# Editing a helical minibinder against a nematode NTF2-related export protein

How does a small protein grip a surface where hydrophobic side chains sit among charges of both signs? This site on a nematode NTF2-related export protein spans helices, loops and a short stretch of strand. A binder must cover its nonpolar parts while compensating any polar groups it takes away from water.

Target sequence: MSFNPNFEEIGNAFVQHYYSKFDVPDVTVRSSGLSDLYDPQNSYMTFEGVQVKGRDAILQKFASLTFKVIQRAITKTDCQPLPDGSILVAVIGQLKTDDDPVQSYNQFFILRPSAGAFFISNEIFRLVLHDH

Starting binder, 85 residues: SESDEEIIRRMRAFFEEILKKKKTVKELRELLAAVERALRRVQEEIAAGPSPLLNRVEFRLYMWIEILKKKIREKEEEERGGGRQ

Predicted starting complex, target first:
Amino acid sequence: MSFNPNFEEIGNAFVQHYYSKFDVPDVTVRSSGLSDLYDPQNSYMTFEGVQVKGRDAILQKFASLTFKVIQRAITKTDCQPLPDGSILVAVIGQLKTDDDPVQSYNQFFILRPSAGAFFISNEIFRLVLHDH
Amino acid sequence: SESDEEIIRRMRAFFEEILKKKKTVKELRELLAAVERALRRVQEEIAAGPSPLLNRVEFRLYMWIEILKKKIREKEEEERGGGRQ
């Protein structure tokens, strides 16, 4: 068990891959492209404060997002190695779906090693809203 | 026949073995270009039909691209630093 020396490269590659699978108009294509990144039982997501556990529930949450066009600008991606070889990935960016206003967001992932690959063990998505 | 997990494991080992050999900046850039072409072909195949194996291959190719970019930067810095320091 040790820190992954390529944590930054892997985290950056993951972000490119993840959004290439997420930012598609067809919900079936989105689900099939993301499915193997989540574990059936051991992936946990908080999406705008809503707790979602397991691959099927996570994919169903994403299928409920009905945008046809998404434009994304990543401002920063930060990666950290964890003691068990996992990788913490933190993204700050902006997104625009269809004709909605541009919104800033934060998204966080823990990539856990398994069988020579990685899966998302934890994920948080939060729109950055200034609550008055 | 060979499982998807074994195919991915062989790809990882092959890439690691290739990078153990000393390479010039030119050779690294040629390899990067080849990996980028492979990525585009895989993306075209995925668009033609979903494939769990190809999704995993795609992610691996993204990783190789980032690792190669880092090696190119390091090699170029080494050459500049050796000539300028």

All structures and binding effects here come from computation, not experiment. Each mutant edits the binder and is compared with the incumbent, the best design so far.

## p.Arg12Gln + p.Arg56His + p.Phe59Thr

Q: Would these edits make the binder hold the target any differently?

A: Yes, far more weakly in the prediction. Binder Phe59, on helix 3, originally nestles against target Ala13, Phe14, His17 and Leu37, while both arginines only graze the target. The mutant has no reliable placement. Losing the ring is a plausible cause, though not an isolated one.

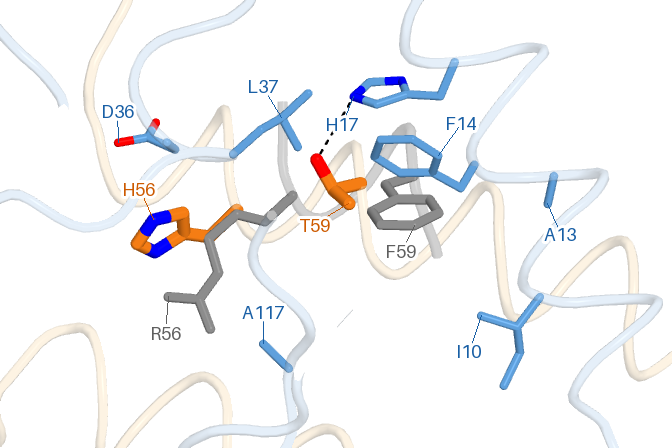
Binder edits p.Phe59Thr + p.Arg56His, with old side chains gray, new ones orange, and target residues including Phe14, His17 and Asp36 blue. These views use one predicted model apiece and draw its polar contacts as dashes; a bond that most other predictions lack is treated as absent in the text.

## p.Arg12Ser + p.Asn55Thr + p.Arg56Asn + p.Glu58His

Q: Is this combination likely to harm binding?

A: Yes, severe harm is predicted. In the incumbent, binder Asn55 hydrogen-bonds to target Lys21 and the Ser32 backbone, while binder Glu58 forms a salt bridge with that lysine. Replacing both of its partners may explain why no convincing complex emerges.

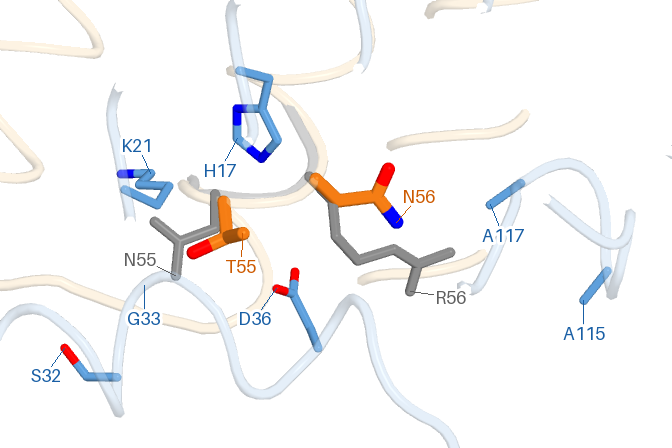
Edits p.Asn55Thr + p.Arg56Asn, overlaid on the earlier pose, near target Lys21, Ser32 and Asp36.

## p.Arg12Lys + p.Pro52Thr + p.Met63Val

Q: Suppose these edits were present. Would the binder be poorer?

A: No, it is predicted to be better, and becomes the incumbent. On helix 3, binder Pro52 only brushes target Asp36, whereas Thr52 brings a hydrogen bond and closer packing, a likely source of the gain. Binder Val63 keeps methionine's contacts with target Ile10 and Ala13, and binder Lys12 finds no steady partner. Hydrogen bonds to target Ser32 and Gly116 lapse, as does contact with its Leu37.

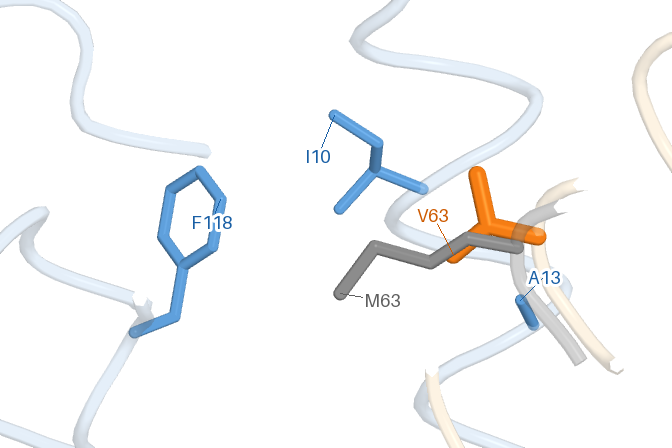
Edit p.Met63Val beside target Ile10, Ala13 and Phe118.

## p.Phe59Tyr + p.Tyr62Phe + p.Glu66Gly + p.Ile67Leu

Q: What is their effect on binding?

A: Negative, and strongly so in the model. These helix 3 positions cover the target helix from Glu9 to His17, and the mutant cannot be placed with confidence. A buried hydroxyl at 59 or a helix-loosening glycine at 66 could be responsible.

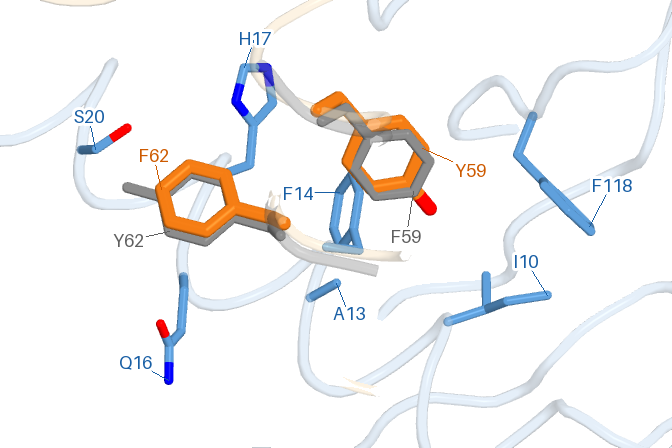
Edits p.Phe59Tyr + p.Tyr62Phe near target Ala13, Phe14, Gln16 and His17.

## p.Arg60Tyr

Q: How would you summarise the consequence of p.Arg60Tyr?

A: Essentially unaltered predicted binding, so the incumbent stays. Binder Tyr60 hydrogen-bonds to the backbone of target Gly116, which arginine only skims, and binder Phe59 gains contact with target Phe118. Perhaps the new bond merely repays the cost of displacing water.

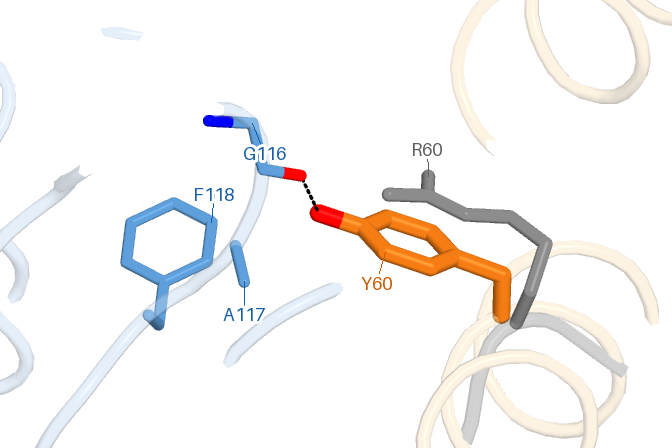
Edit p.Arg60Tyr beside target Gly116, Ala117 and Phe118.

## p.Thr52Ser + p.Phe59Tyr + p.Glu66Asp

Q: This mutant and the incumbent bind about equally: true or false?

A: False; it is predicted to bind far worse, with no dependable pose. The edits alter the binder's partners for target Asp36, Phe14 and Glu9. Tyrosine at binder position 59 again accompanies a collapse, hinting that its hydroxyl suits the nonpolar patch poorly.

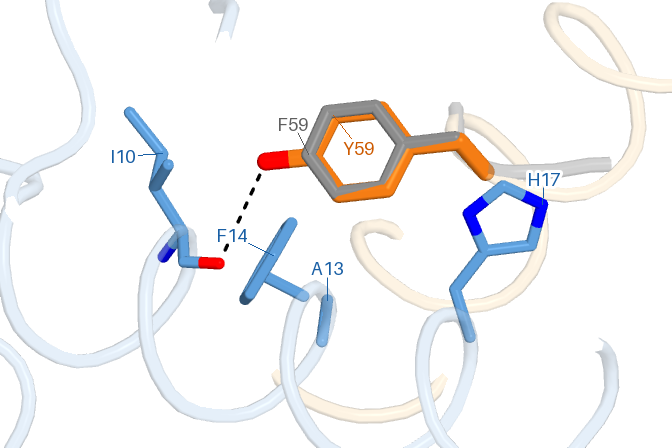
Edit p.Phe59Tyr near target Ile10, Ala13, Phe14 and His17.

## p.Tyr62Leu

Q: Would p.Tyr62Leu bind any differently from the incumbent?

A: Yes, more strongly by prediction, and it is carried forward. The binder's tyrosine lies across target Ala13, Gln16 and His17; leucine keeps only His17. Meanwhile, binder Asn55 regains its bond to the target Ser32 backbone, and binder Ile67 reaches target Asn6. The smaller side chain may let the helix settle better.

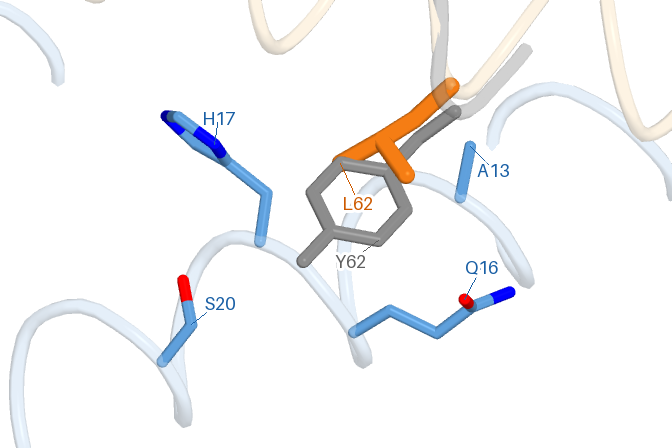
Edit p.Tyr62Leu beside target Ala13, Gln16 and His17.

## p.Ile8Ser + p.Lys12Tyr + p.Glu58Lys

Q: Are these edits likely to be harmful?

A: Yes, predicted binding falls steeply, leaving no trustworthy pose. The two helix 1 positions make little contact beforehand, but binder Glu58 rests on target His17 and pairs with target Lys21. Reversing its charge probably turns attraction into repulsion.

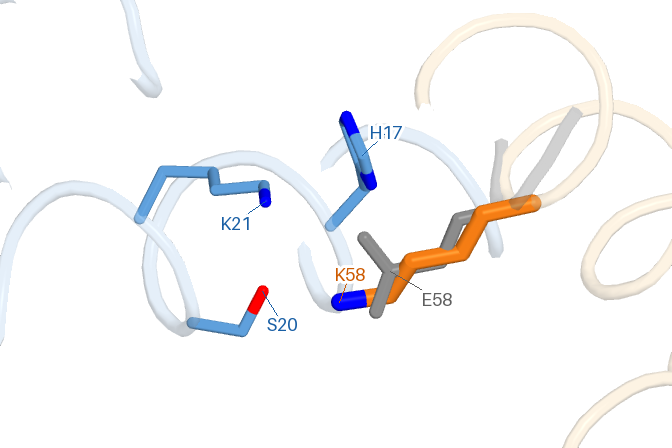
Edit p.Glu58Lys near target His17, Ser20 and Lys21.

## p.Glu66Leu

Q: Suppose the binder carried p.Glu66Leu. Would it be poorer?

A: Yes, far poorer in the calculation. Leucine still lies against target Glu9 and Ala13, and adds Asn12, but cannot reproduce glutamate's hydrogen bond to target Gln16. That loss may contribute, though the contacts alone hardly explain so large a drop.

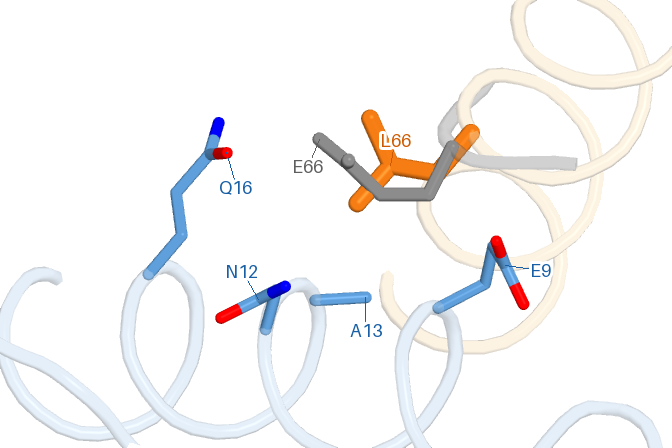
Edit p.Glu66Leu among target Glu9, Asn12, Ala13 and Gln16.

## p.Glu5Ala + p.Arg9His + p.Asn55Thr + p.Lys70Glu

Q: What is the effect on binding?

A: Negative, as modelled. Binder Thr55 lacks asparagine's hydrogen bonds to target Lys21 and Ser32, and binder Glu70 replaces a salt bridge to target Glu9 with a like charge. The helix 1 edits also loosen contact around target Ala115. Any of these could contribute.

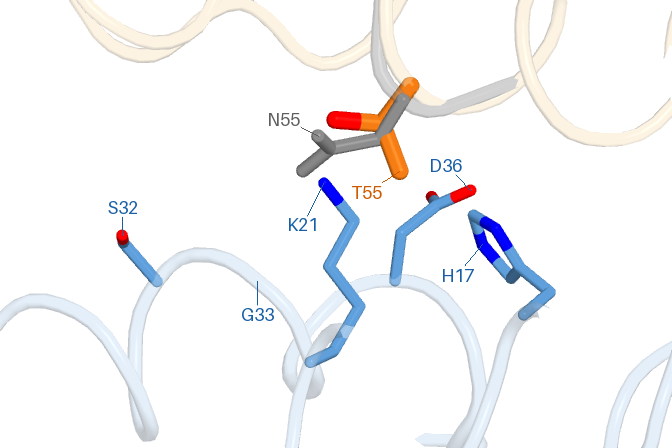
Edit p.Asn55Thr near target Lys21, Ser32 and Gly33.

## p.Leu61Glu + p.Glu66Phe + p.Lys70Arg

Q: What, in summary, happens to binding?

A: It is predicted to stay about level, and the incumbent remains. Binder Phe66 loses the bond to target Gln16, just as leucine does. However, binder Arg70 keeps the salt bridge to target Glu9 and adds a hydrogen bond to target Asn6. That bond, or the broader ring, may compensate. Binder position 61 has no steady contact either way.

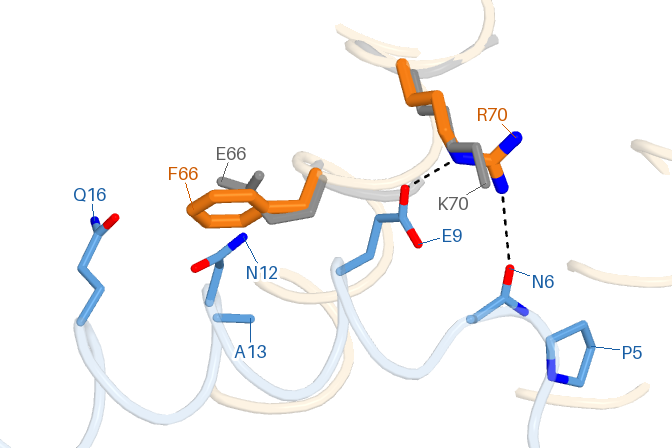
Edits p.Glu66Phe + p.Lys70Arg near target Asn6, Glu9 and Gln16.

## p.Glu58Gln + p.Phe59Met + p.Leu62Ile + p.Glu66Thr

Q: Claim: this mutant binds about as well as the incumbent. True or false?

A: False; its computed binding is far worse. The binder adopts a different pose, and these positions leave target Ala13, His17 and Lys21 for target Phe47, Glu48, Lys61 and Gln103, among others. Presumably too little of the original helix face survives to hold it in place.

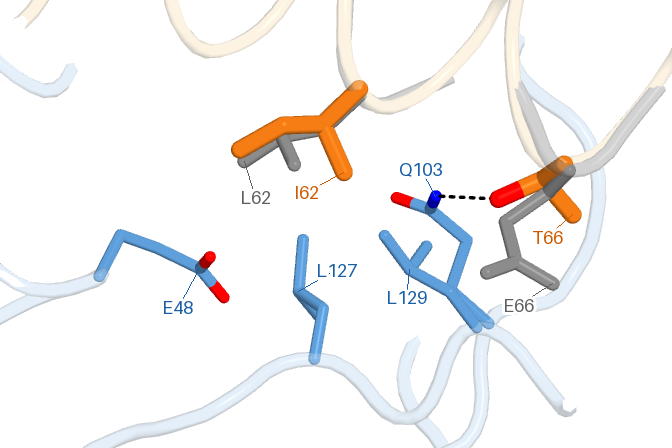
Edits p.Glu66Thr + p.Leu62Ile, with the old binder overlaid on the new pose, near target Glu48, Gln103 and Leu127.

## p.Ile67Met

Q: Would p.Ile67Met change how the binder holds the target?

A: No, predicted binding is essentially the same, so isoleucine stays. Both side chains rest against target Asn6 and Glu9, suggesting some tolerance for shape here, although binder Asn55 loses its bond to target Ser32.

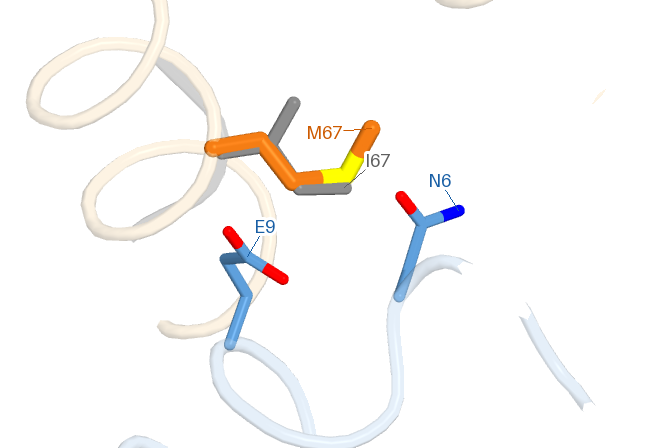
Edit p.Ile67Met beside target Asn6 and Glu9.

## p.Ile46Trp + p.Phe59Glu + p.Val63Trp

Q: Is this trio likely to hurt binding?

A: Yes, a large loss is predicted. Binder Glu59 gives up the ring's packing and only grazes target His17. The pose shifts, and binder Asn55 loses its hydrogen bonds. Binder Trp46, on helix 2, reaches target Val29, Ser32 and Gly33, and binder Trp63 adds target Phe118, but extra bulk apparently cannot offset a charge facing a nonpolar patch.

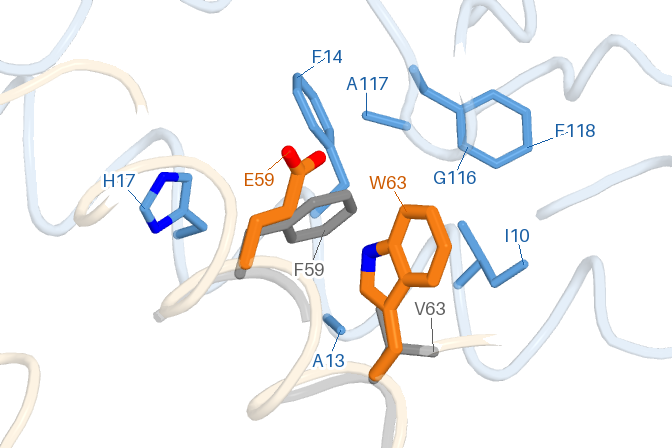
Edits p.Val63Trp + p.Phe59Glu near target Ile10, Phe14, His17 and Phe118.

## p.Ile8Tyr + p.Val63Ala + p.Glu66Asp

Q: With these edits present, would the binder be poorer?

A: Yes, according to the model. Binder Ala63 and Asp66 both lose target Ala13, and the aspartate also misses target Gln16, probably because they are too short. On helix 1, contacts with target Ala117 and Gly116 are gained while one with Ala115 is lost.

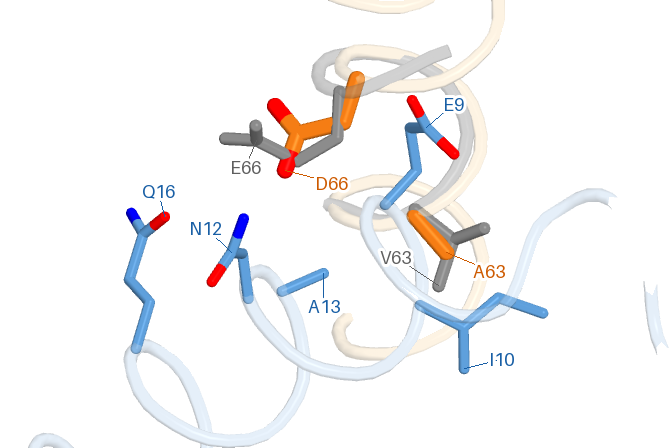
Edits p.Glu66Asp + p.Val63Ala near target Glu9, Ile10, Ala13 and Gln16.

## p.Lys70His

Q: How does p.Lys70His affect binding?

A: Negatively, by prediction. Histidine still touches target Glu9, but the salt bridge disappears. Shorter and mostly uncharged at neutral pH, it seems a poor substitute for lysine.

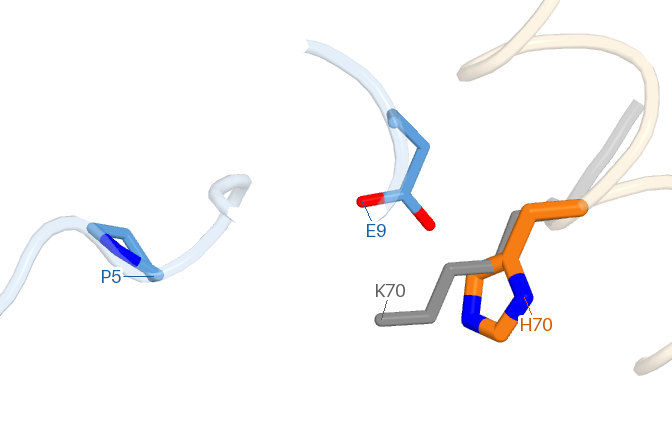
Edit p.Lys70His beside target Pro5 and Glu9.

## p.Ile18Lys + p.Pro50Asn + p.Arg60Tyr + p.Trp64Phe

Q: How would you sum up this mutant's binding?

A: Enhanced in the prediction, making it the incumbent. Binder Tyr60 and Lys12 both hydrogen-bond to the target Gly116 backbone, and binder Arg56 settles against target Ala117. The binder's loop residue Asn50 only brushes the target, and positions 18 and 64 make no steady contact. Since p.Arg60Tyr alone was neutral in an earlier incumbent, the gain may depend on its companions.

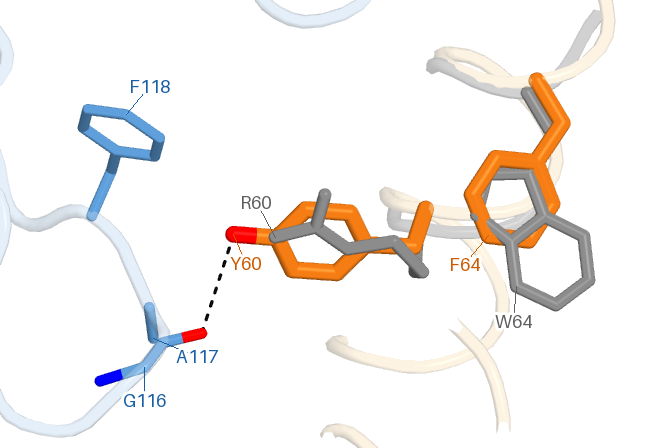
Edits p.Arg60Tyr + p.Trp64Phe with target Gly116, Ala117 and Phe118.

## p.Glu5Arg + p.Ile8Gln + p.Asn50Gln + p.Tyr60Phe

Q: This mutant and the incumbent bind about equally: true or false?

A: False; it is predicted to bind worse. Binder Phe60 lacks tyrosine's hydroxyl, both hydrogen bonds to target Gly116 vanish, and packing against target Ala115 and Ala117 weakens. These losses seem to outweigh a new bond from binder Gln50 to the target Val29 backbone and a salt bridge from binder Arg56 to target Asp36.

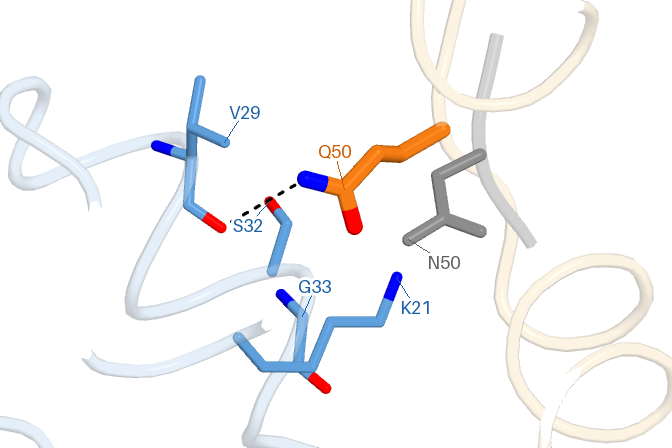
Edit p.Asn50Gln near target Val29, Ser32 and Gly33.

## The resulting design

The best design carries p.Arg12Lys + p.Ile18Lys + p.Pro50Asn + p.Pro52Thr + p.Arg60Tyr + p.Tyr62Leu + p.Met63Val + p.Trp64Phe. It is predicted to bind far better than the start, with a confidently modelled interface.

Final sequence: SESDEEIIRRMKAFFEEKLKKKKTVKELRELLAAVERALRRVQEEIAAGNSTLLNRVEFYLLVFIEILKKKIREKEEEERGGGRQ

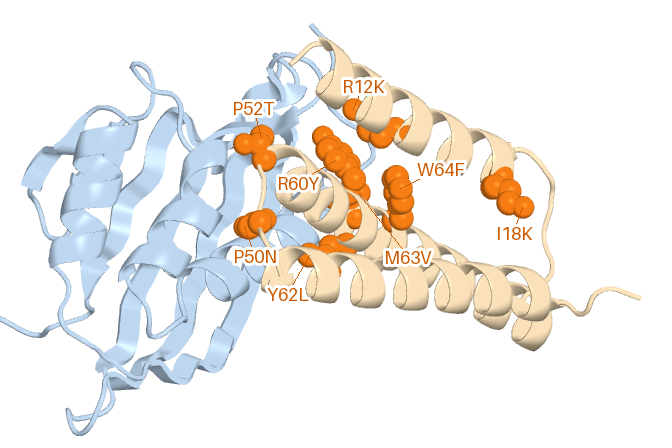
The whole final complex, with the target pale blue, the binder pale orange and side chains that differ from the start as orange spheres.

## What this target wants

The predictions favor a nonpolar centre on binder helix 3: Phe59 against target Ala13, Phe14 and His17, flanked by moderately sized Leu62 and Val63 on the binder. Every mutant replacing Phe59 fares far worse, though none changes it alone. Binder position 67 accepts isoleucine or methionine.

Around that centre, they favor matched polar partners: binder Thr52 and Asn55 near target Asp36, binder Asn55 and Glu58 at target Lys21, binder Glu66 at target Gln16, and a long, positive side chain at binder position 70 facing target Glu9. Binder Lys12 and Tyr60 supply hydrogen bonds to the target Gly116 backbone.

Single edits argue against leucine at binder position 66 and histidine at 70. Combined edits argue, less directly, against reversing the charge at 58 or 70, placing threonine at 55, shortening 63 and 66, or adding polarity at 59.